Client: The surface my nanobody covers is a helical patch with a neighbouring strand and loops, on a DNA-binding protein from Actinomycetes.

Target sequence: MTTTVIARKWHTTAEVAQMLGYGLSKTKMLVLTGEIRSIKDGRNRRILPRWVDEYVERLAREAEEQWSA

Starting nanobody: DVQLVESGGGLVQAGGSLRLSCAASGFTFSKYNMYWGRQAPGKGREWVSGISYDSDMTAYASSVKGRFTISRDNAKNTLYLQMNNLKPEDTALYYCAKDRRSSSDYYTGFGLPYWGQGTQVTVSS

Here is the predicted structure of the unmutated complex.
Amino acid sequence: MTTTVIARKWHTTAEVAQMLGYGLSKTKMLVLTGEIRSIKDGRNRRILPRWVDEYVERLAREAEEQWSA
Amino acid sequence: DVQLVESGGGLVQAGGSLRLSCAASGFTFSKYNMYWGRQAPGKGREWVSGISYDSDMTAYASSVKGRFTISRDNAKNTLYLQMNNLKPEDTALYYCAKDRRSSSDYYTGFGLPYWGQGTQVTVSS
């Protein structure tokens, strides 16, 4: 039974792991360390899509800087 | 001044157990996520485990999950790592680490953690 009537504005850590193709453990560590930005709302951790994009863009930029050194 | 003092390392045979401690001072321990990292000879430093300020979230590297348990005691300002079923590949200098920003910052931001000096764990076969 699906209940997806309203599109979500926030992602969970598990959803972000799926988006990145990572395991949940790795994604939890990235969220805990702040490599992927998040906010805590009670027991829930919420992640905006653009914060995932910021992480990916930072990794790409760092890799490119290493190539051009 | 922030101080992180690791202890509990040593030499242990494969299959054995050790419990690491990290005594923290110079900051409000209960406001910060805390981590363990390690560095084996000839390798880069890697994250081992992390725990949120209130212990609601823990994370483990896949290589240690099921064998290691991170915990904290906010009343004693102490971080722990229980290491069971140790393997020779666990041999490393183990570091306690403090998050750069407090948990009250909604955006934890990119930044390097504060690291302690480390405690040596050596696992013989």
């Amino acid at each position: 039974m699906t209940t997806t009537v309203i599109a979500r504005k926030w992602h969970t850590t598990a959803e972000v792991a799926q988006m990145l193709g990572y395991g949940l453990s790795k994604t939890k560590m990235l969220v805990l360390t702040g490599e992927i930005r998040s906010i805590k709302d009670g027991r829930n951790r919420r992640i905006l899509p653009r914060w995932v994009d910021e992480y990916v863009e930072r990794l790409a930029r760092e890799a490119e800087e290493q190539w051009s050194a | 001044d922030v101080q992180l003092v690791e202890s509990g390392g040593g030499l242990v045979q494969a299959g054995g157990s050790l419990r690491l401690s990290c005594a923290a001072s110079g900051f409000t321990f209960s406001k910060y996520n805390m981590y363990w990292g390690r560095q084996a000879p000839g390798k880069g430093r890697e994250w081992v485990s992390g725990i949120s300020y209130d212990s609601d979230m823990t994370a483990y590297a896949s290589s240690v999950k099921g064998r290691f348990t991170i915990s904290r005691d906010n009343a004693k300002n102490t971080l722990y790592l229980q290491m069971n079923n140790l393997k020779p590949e666990d041999t490393a200098l183990y570091y306690c680490a403090k998050d750069r920003r407090s948990s009250s910052d909604y955006y934890t931001g990119f930044g390097l953690p504060y690291w302690g000096q480390g405690t040596q764990v050596t696992v013989s076969s």

What holds them together?

Consultant: All structures and binding outcomes here are computational estimates, and none has been measured. Numbering runs sequentially along each chain, without an antibody scheme.

The binder's Y35, in CDR1, rests on target L32 and T33 and hydrogen-bonds to the L32 backbone. Framework W47 covers target M29 and T33, while K65 hydrogen-bonds to target S25. In CDR2, M57 and A59 lie against the same helix, D54 forms a salt bridge with target K40, and D56 pairs with target K40 and R43. CDR3's Y106 meets target I39 on the strand.

Client: Trial 1 is M57->L + F110->I. M57 sits against target K28, V31 and L32; F110, in CDR3, grazes target G34 and E35.

Consultant: Predicted affinity is about the same, so the start remains the working design. L57 contacts target K28, L32 and R45, I110 meets target E35, and Y35 adds target M29. Leucine seems a reasonable hydrophobic substitute for methionine here.

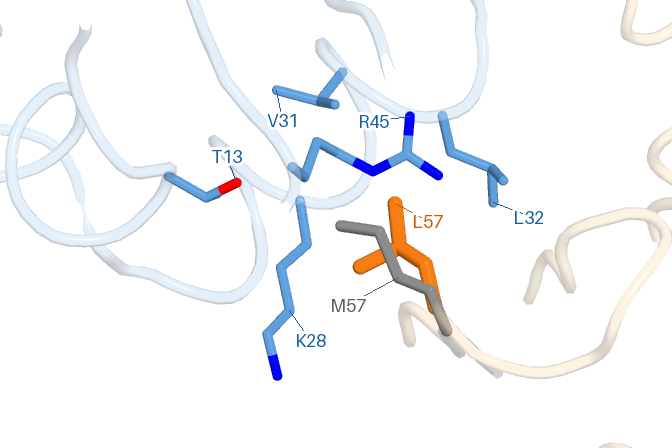
M57->L near target K28, V31, L32 and R45, with the old side chain gray, the new one orange and target residues blue. These views use one predicted model apiece and draw its polar contacts as dashes; the description keeps to bonds found in a majority of the models.

Client: Trial 2 is A59->N + T108->E. A59 contacts target K28 and M29, and CDR3's T108 brushes target G34.

Consultant: This variant is predicted to bind more weakly, and its position on the target is uncertain. Polar asparagine may fit poorly where alanine meets the helix, but the added charge could also be responsible.

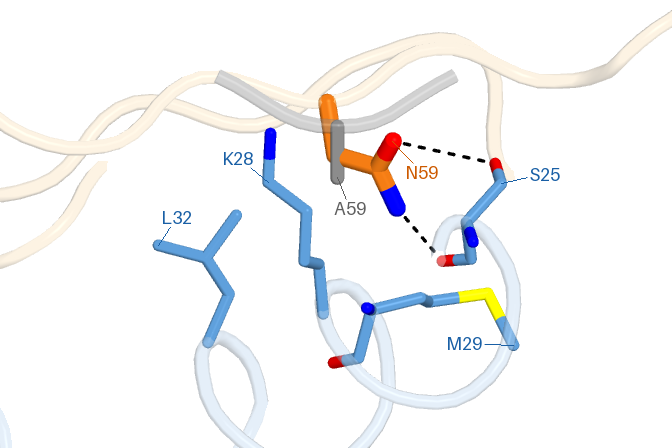
A59->N beside target S25, K28, M29 and L32.

Client: Trial 3, Y35->L + M57->V, changes residues that both lie against target L32. What happens?

Consultant: Predicted affinity decreases, with no reliable binding geometry. Leucine cannot supply tyrosine's side-chain hydrogen bond, and valine has less reach than methionine, so either could loosen the hold on the helix.

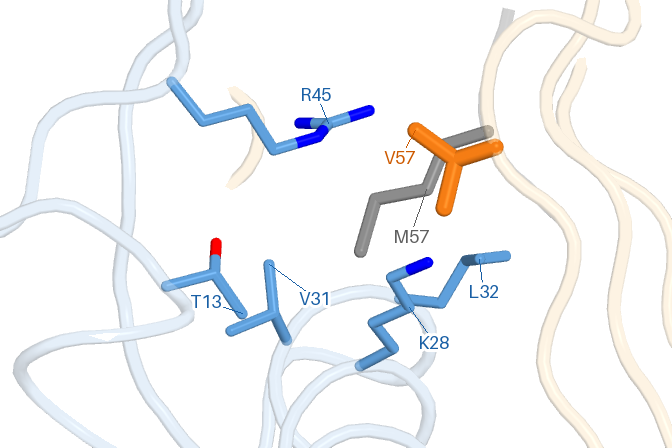
M57->V with target K28, V31, L32 and R45.

Client: Trial 4 is N33->F + Y35->Q + G50->I. Near Y35's contact with the helix, CDR1's N33 skims target L32, and CDR2's G50 skims target M29 and L32.

Consultant: Weaker binding is predicted, and the new contacts cannot be assigned. Removing the tyrosine ring while adding bulk nearby may spoil the fit around target L32.

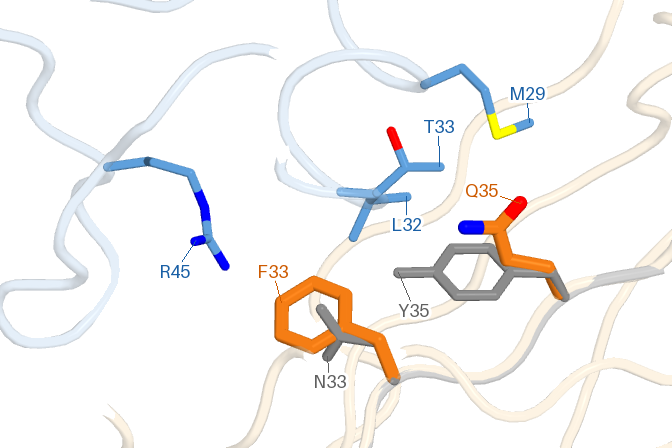
Y35->Q + N33->F, overlaid on the earlier pose, near target M29, L32 and T33.

Client: What about trial 5, G50->L + T58->E? G50 lies by target M29 and L32, and CDR2's T58 just reaches target K28.

Consultant: Predicted affinity decreases, and no dependable pose emerges. Glutamate might seem suited to a nearby lysine, but leucine may crowd the space that glycine leaves for the helix. Their effects aren't separated.

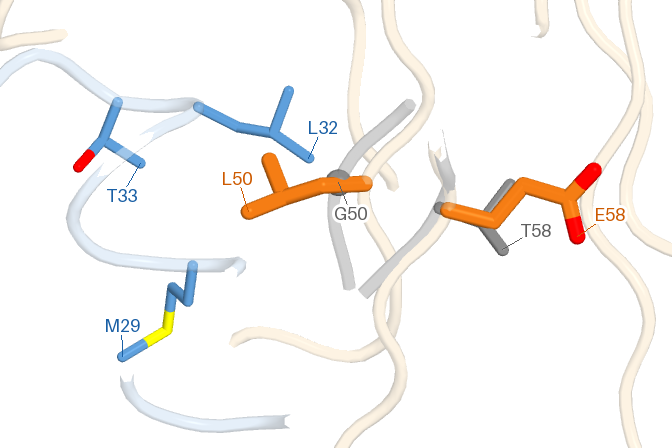
G50->L + T58->E with target M29, L32 and T33.

Client: Trial 6 is Y35->T + S52->Y. Y35 covers target L32 and T33; S52, in CDR2, lightly touches that leucine.

Consultant: It is predicted to bind more weakly, without a clear placement. Threonine is probably too short to replace Y35, and a tyrosine at 52 apparently doesn't compensate.

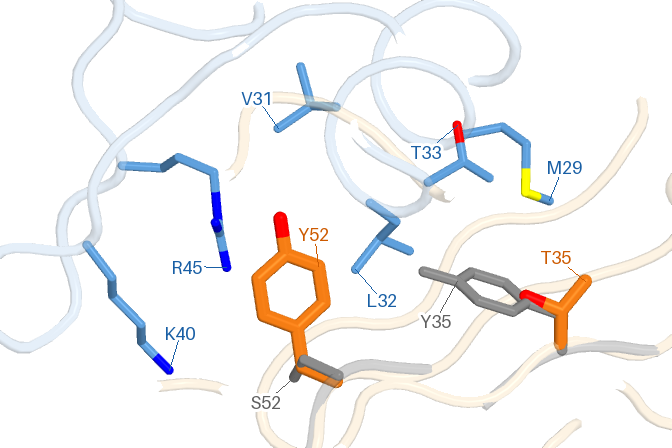
Y35->T + S52->Y, overlaid on the earlier pose, near target M29, L32, T33 and K40.

Client: Trial 7 is Y53->D + S102->P + D105->G. CDR2's Y53 grazes target K40, while the others, in CDR3, have no stable contact.

Consultant: Predicted affinity hardly changes, so the start is still the working design. D53 forms a salt bridge with target K40, G105 brushes target I39 and K40, and P102 stays unengaged. With D54 and D56 already pairing with that lysine, another acid may add little.

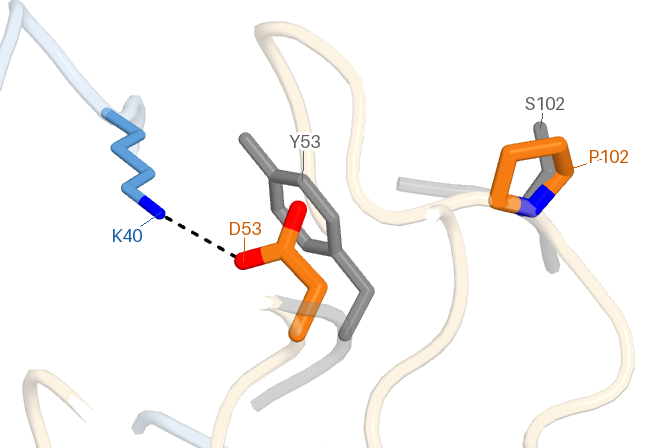
Y53->D + S102->P with target K40.

Client: Trial 8 is D54->P + Y106->F. D54 pairs with target K40, and Y106 leans on target I39.

Consultant: Here predicted affinity decreases, leaving the pose uncertain. Proline removes a salt-bridging charge and restricts the CDR2 backbone, a plausible cause, though the lost tyrosine hydroxyl could matter too.

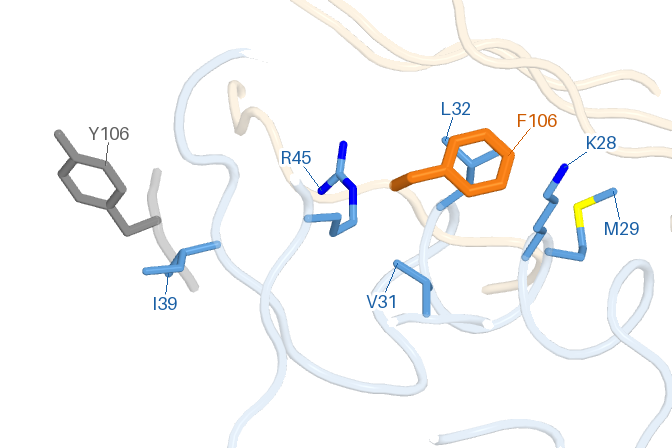
Y106->F, overlaid on the earlier pose, with target V31, L32, I39 and R45.

Client: Trial 9 is T108->Q + P113->F, both in CDR3. T108 skims target G34; P113 has no lasting contact.

Consultant: This one is predicted to bind more tightly and becomes the working design. F113 settles against target T33, while Q108 still only skims target G34. The ring probably extends coverage of the helix, although neither edit is tested alone.

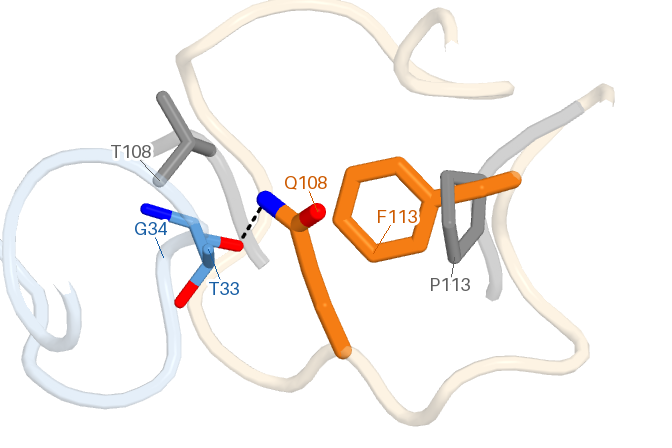
T108->Q + P113->F near target T33 and G34, with the old binder overlaid on the new pose.

Client: Trial 10 is R100->L + Y106->Q. CDR3's R100 has no regular partner on the target, and Y106 now only grazes target R37.

Consultant: Predicted affinity increases, and both edits carry forward. Neither new residue holds a steady contact, but binder R101 gains a hydrogen bond to the target L32 backbone, and G111 bonds backbone to backbone with target T33. The benefit may be indirect, through a repositioned CDR3.

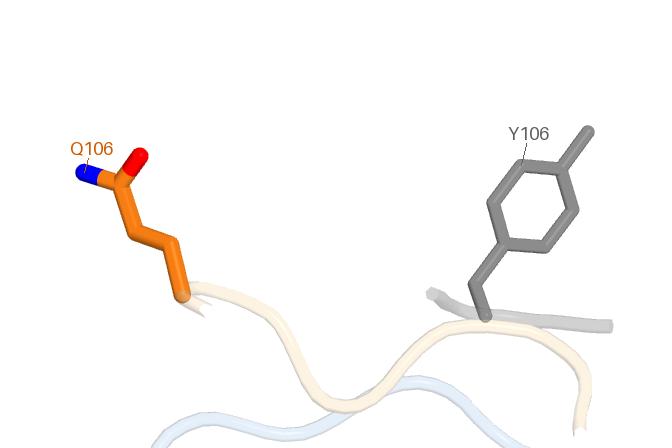
Y106->Q, with the old binder overlaid on the new pose and no target residue close enough to draw.

Client: Trial 11 is R101->E + Y107->K. R101 hydrogen-bonds to the target backbone at L32 and T33; Y107 brushes target R37, S38 and I39.

Consultant: Predicted affinity decreases sharply, with no trustworthy pose. Glutamate cannot donate hydrogen bonds to backbone carbonyls as arginine does, and lysine could be repelled by target R37. Either may contribute.

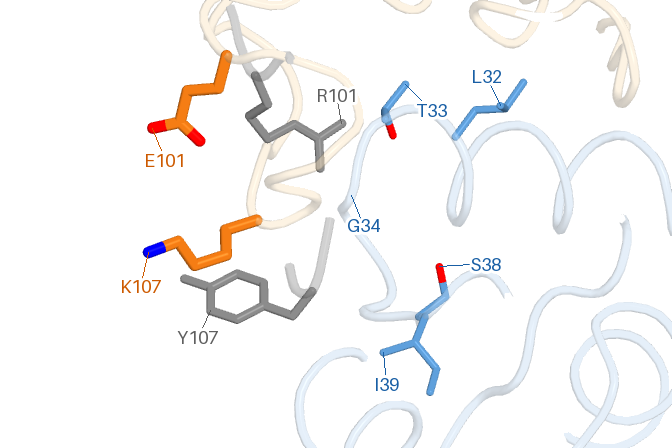
R101->E + Y107->K, overlaid on the earlier pose, near target L32, T33, S38 and I39.

Client: Trial 12 is G50->T + G109->L. G50 lightly touches target M29 and L32, as CDR3's G109 does target G34.

Consultant: It is predicted to bind far more weakly, and its contacts are unresolved. These glycines may provide room or backbone flexibility. Isoleucine, leucine and threonine at 50 all accompany losses, though always alongside other edits.

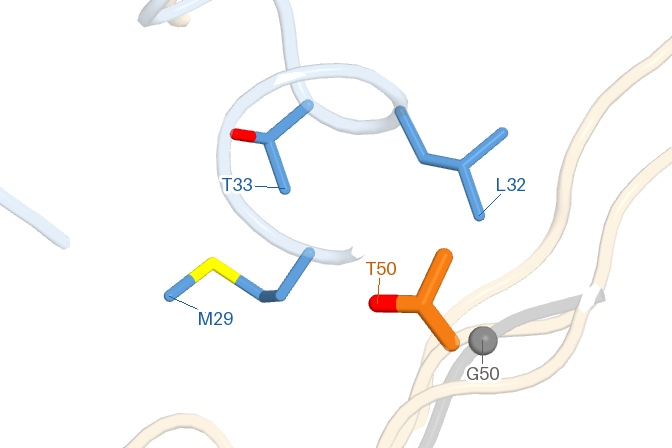
G50->T beside target M29, L32 and T33.

Client: How does trial 13, T58->D + F110->H, fare? T58 grazes target K28, and F110 now rests on target E35 and R58.

Consultant: Predicted affinity stays level, so neither edit is kept. H110 retains those contacts and adds a hydrogen bond to target R58; D58 only brushes target K28 and L32. The new bond may merely replace one with water.

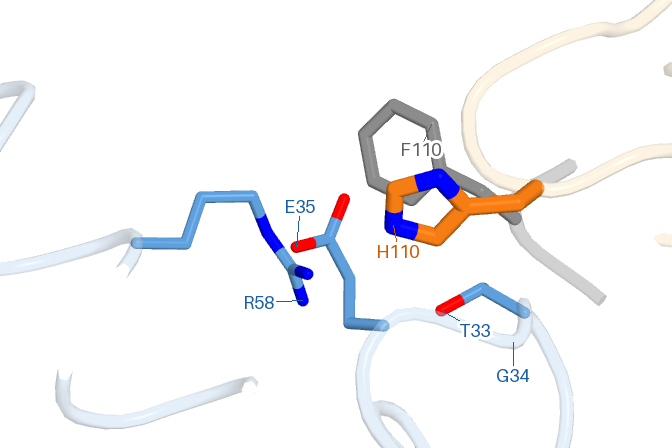
F110->H near target G34, E35 and R58.

Client: Trial 14 is F110->Y + G111->H. F110 lies against target E35 and R58, and G111 shares a backbone hydrogen bond with target T33.

Consultant: The pair decreases predicted affinity. Y110 keeps the same partners, and H111 bonds to the target T33 backbone while pressing against target T33 and G34. However, R101 loses its hydrogen bonds to the helix, suggesting that the added bulk displaces it.

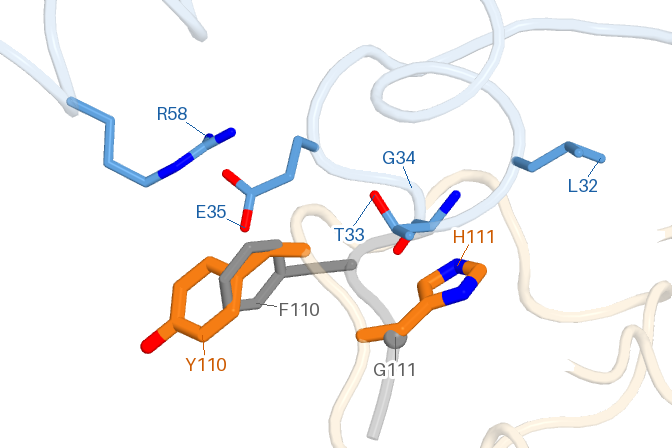
F110->Y + G111->H with target T33, G34, E35 and R58.

Client: Trial 15 is A59->V + R101->S. A59 meets target K28 and M29; R101 bonds to the backbone of target L32 and T33.

Consultant: Much weaker binding is predicted. S101 has no steady contact, probably because serine is too short. V59 additionally reaches target S25, where binder Y60 loses a backbone hydrogen bond and K65 trades packing for a hydrogen bond. Losing arginine is a likely cause, but valine may share the blame.

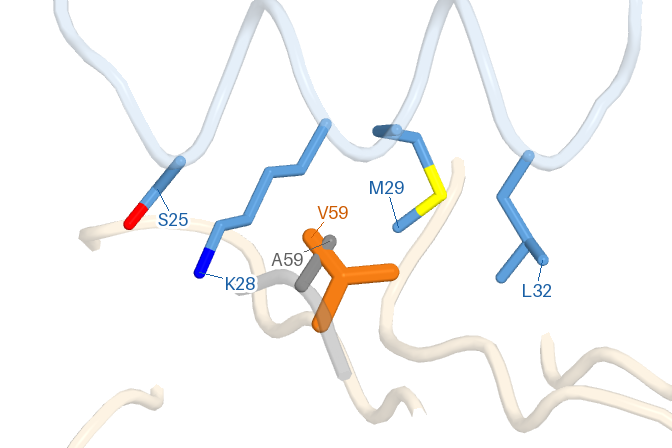
A59->V beside target S25, K28, M29 and L32.

Client: Trial 16 is S104->T + Q106->R. Neither CDR3 residue consistently touches the target.

Consultant: Predicted affinity is essentially unchanged, and the working design stands. T104 remains free, while R106 lies on target I39 and pairs backbones with target K40. Y107 hydrogen-bonds to target R37, and Q108 and F110 make backbone bonds with target S38 and G34, respectively. R101 loses its helix bonds, so gains and losses may cancel.

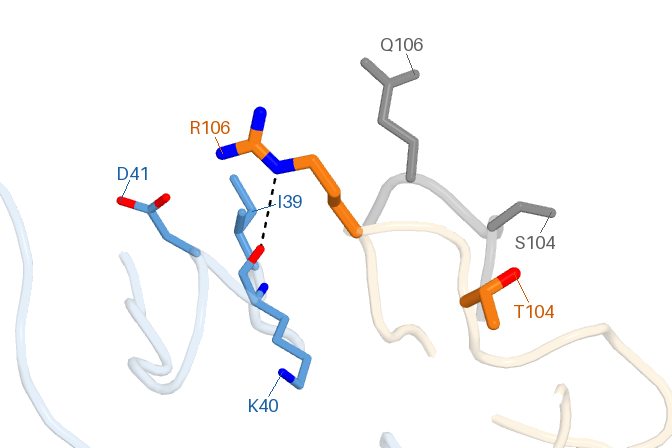
S104->T + Q106->R near target I39, K40 and D41, with the old binder overlaid on the new pose.

Client: Trial 17 is D99->S + S103->G + L112->G, all in CDR3. D99 just reaches target L32; the others lack stable contacts.

Consultant: Predicted affinity increases, making this the working design. G103 grazes target K40, while S99 and G112 make no lasting contact. Q106 now lies on target I39 and pairs backbones with target K40, and Y107 hydrogen-bonds to target R37. R101's helix bonds and F110's packing against target E35 disappear. The smaller residues may let CDR3 settle along the strand.

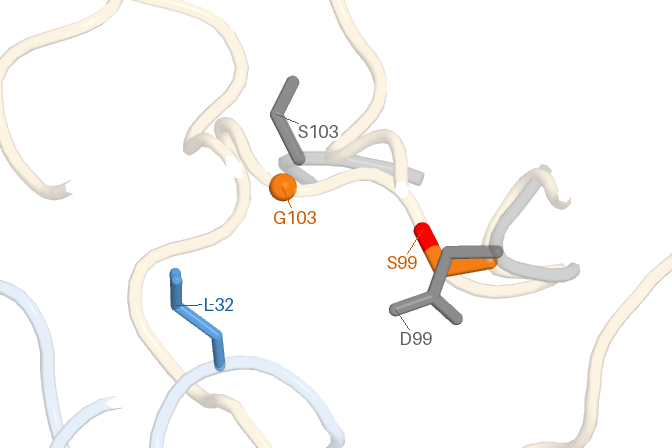
D99->S + S103->G with target L32.

Client: Trial 18 is S99->D + Q106->R + Q108->T. S99 is unengaged, Q106 holds target I39 and K40, and Q108 has a backbone bond with target S38.

Consultant: The variant is predicted to bind more weakly. R106 preserves glutamine's contacts, T108 adds hydrogen bonds to target S38, and D99 brushes target L32 and T33. Binder N33, Y35 and F110 also gain contacts, so the contacts don't explain the loss.

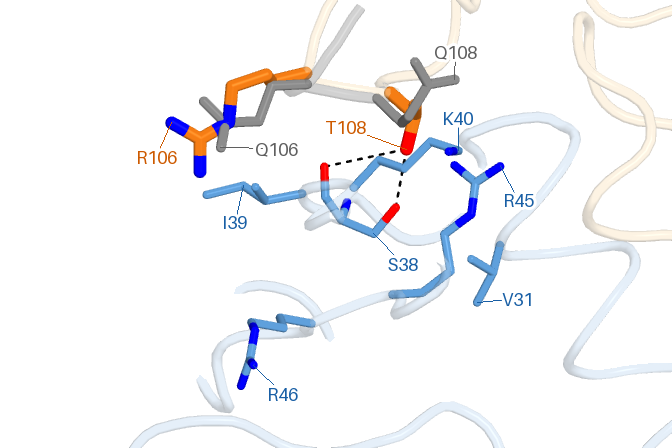
Q106->R + Q108->T near target S38, I39, K40 and R45.

Client: Trial 19 is S52->T + F110->Y. S52 skims target L32 and R45; F110 bonds through its backbone to target G34.

Consultant: Predicted affinity decreases. Both positions keep their contacts, and binder N33 adds packing against target L32, leaving no evident cause.

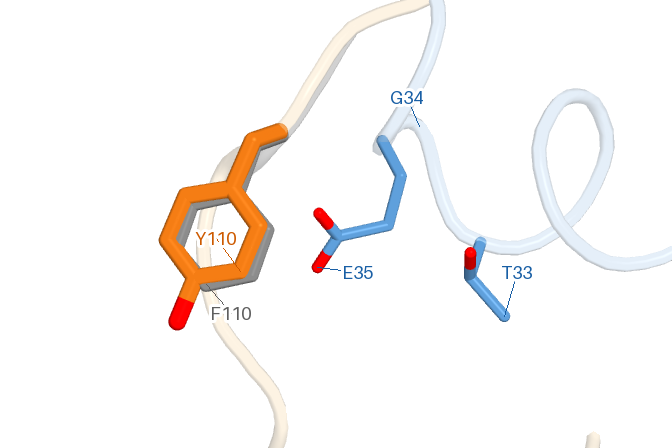
F110->Y beside target T33, G34 and E35.

Client: Which design comes out best overall?

Consultant: The one from trial 17, carrying D99->S + R100->L + S103->G + Y106->Q + T108->Q + L112->G + P113->F. It is predicted to bind far more tightly than the start, with moderate confidence in the modelled interface.

Final sequence: DVQLVESGGGLVQAGGSLRLSCAASGFTFSKYNMYWGRQAPGKGREWVSGISYDSDMTAYASSVKGRFTISRDNAKNTLYLQMNNLKPEDTALYYCAKSLRSGSDQYQGFGGFYWGQGTQVTVSS

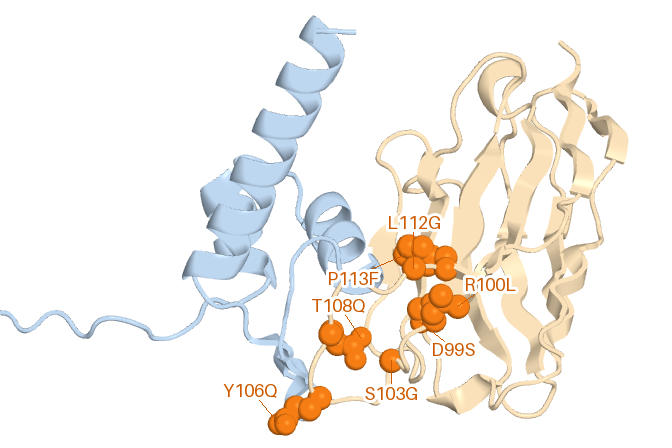
The whole final complex, with the target pale blue, the binder pale orange and side chains that differ from the start as orange spheres.

Client: So what does this target want from a binder?

Consultant: The predictions favor aromatic and hydrophobic cover over the target helix from K28 to T33: binder Y35 with its hydrogen bond, W47, F113, methionine or perhaps leucine at 57, and a small alanine at 59. Acidic D54 and D56 meet target K40, with D56 also reaching target R45. Y53 rests on that lysine, while Y60 and K65 contact target S25.

They also favor a CDR3 that offers its backbone: Q106, Q108 and F110 bond to target K40, S38 and G34, while aromatic Y107 lies against target R37 and W51. Small residues at 99, 103 and 112 may permit this arrangement. Without it, arginine at 101 appears valuable.

The predictions argue against replacing Y35, enlarging G50 or A59, and putting proline at 54 or tyrosine at 110, though each warning comes from combined edits. Extra contacts alone do not ensure tighter predicted binding.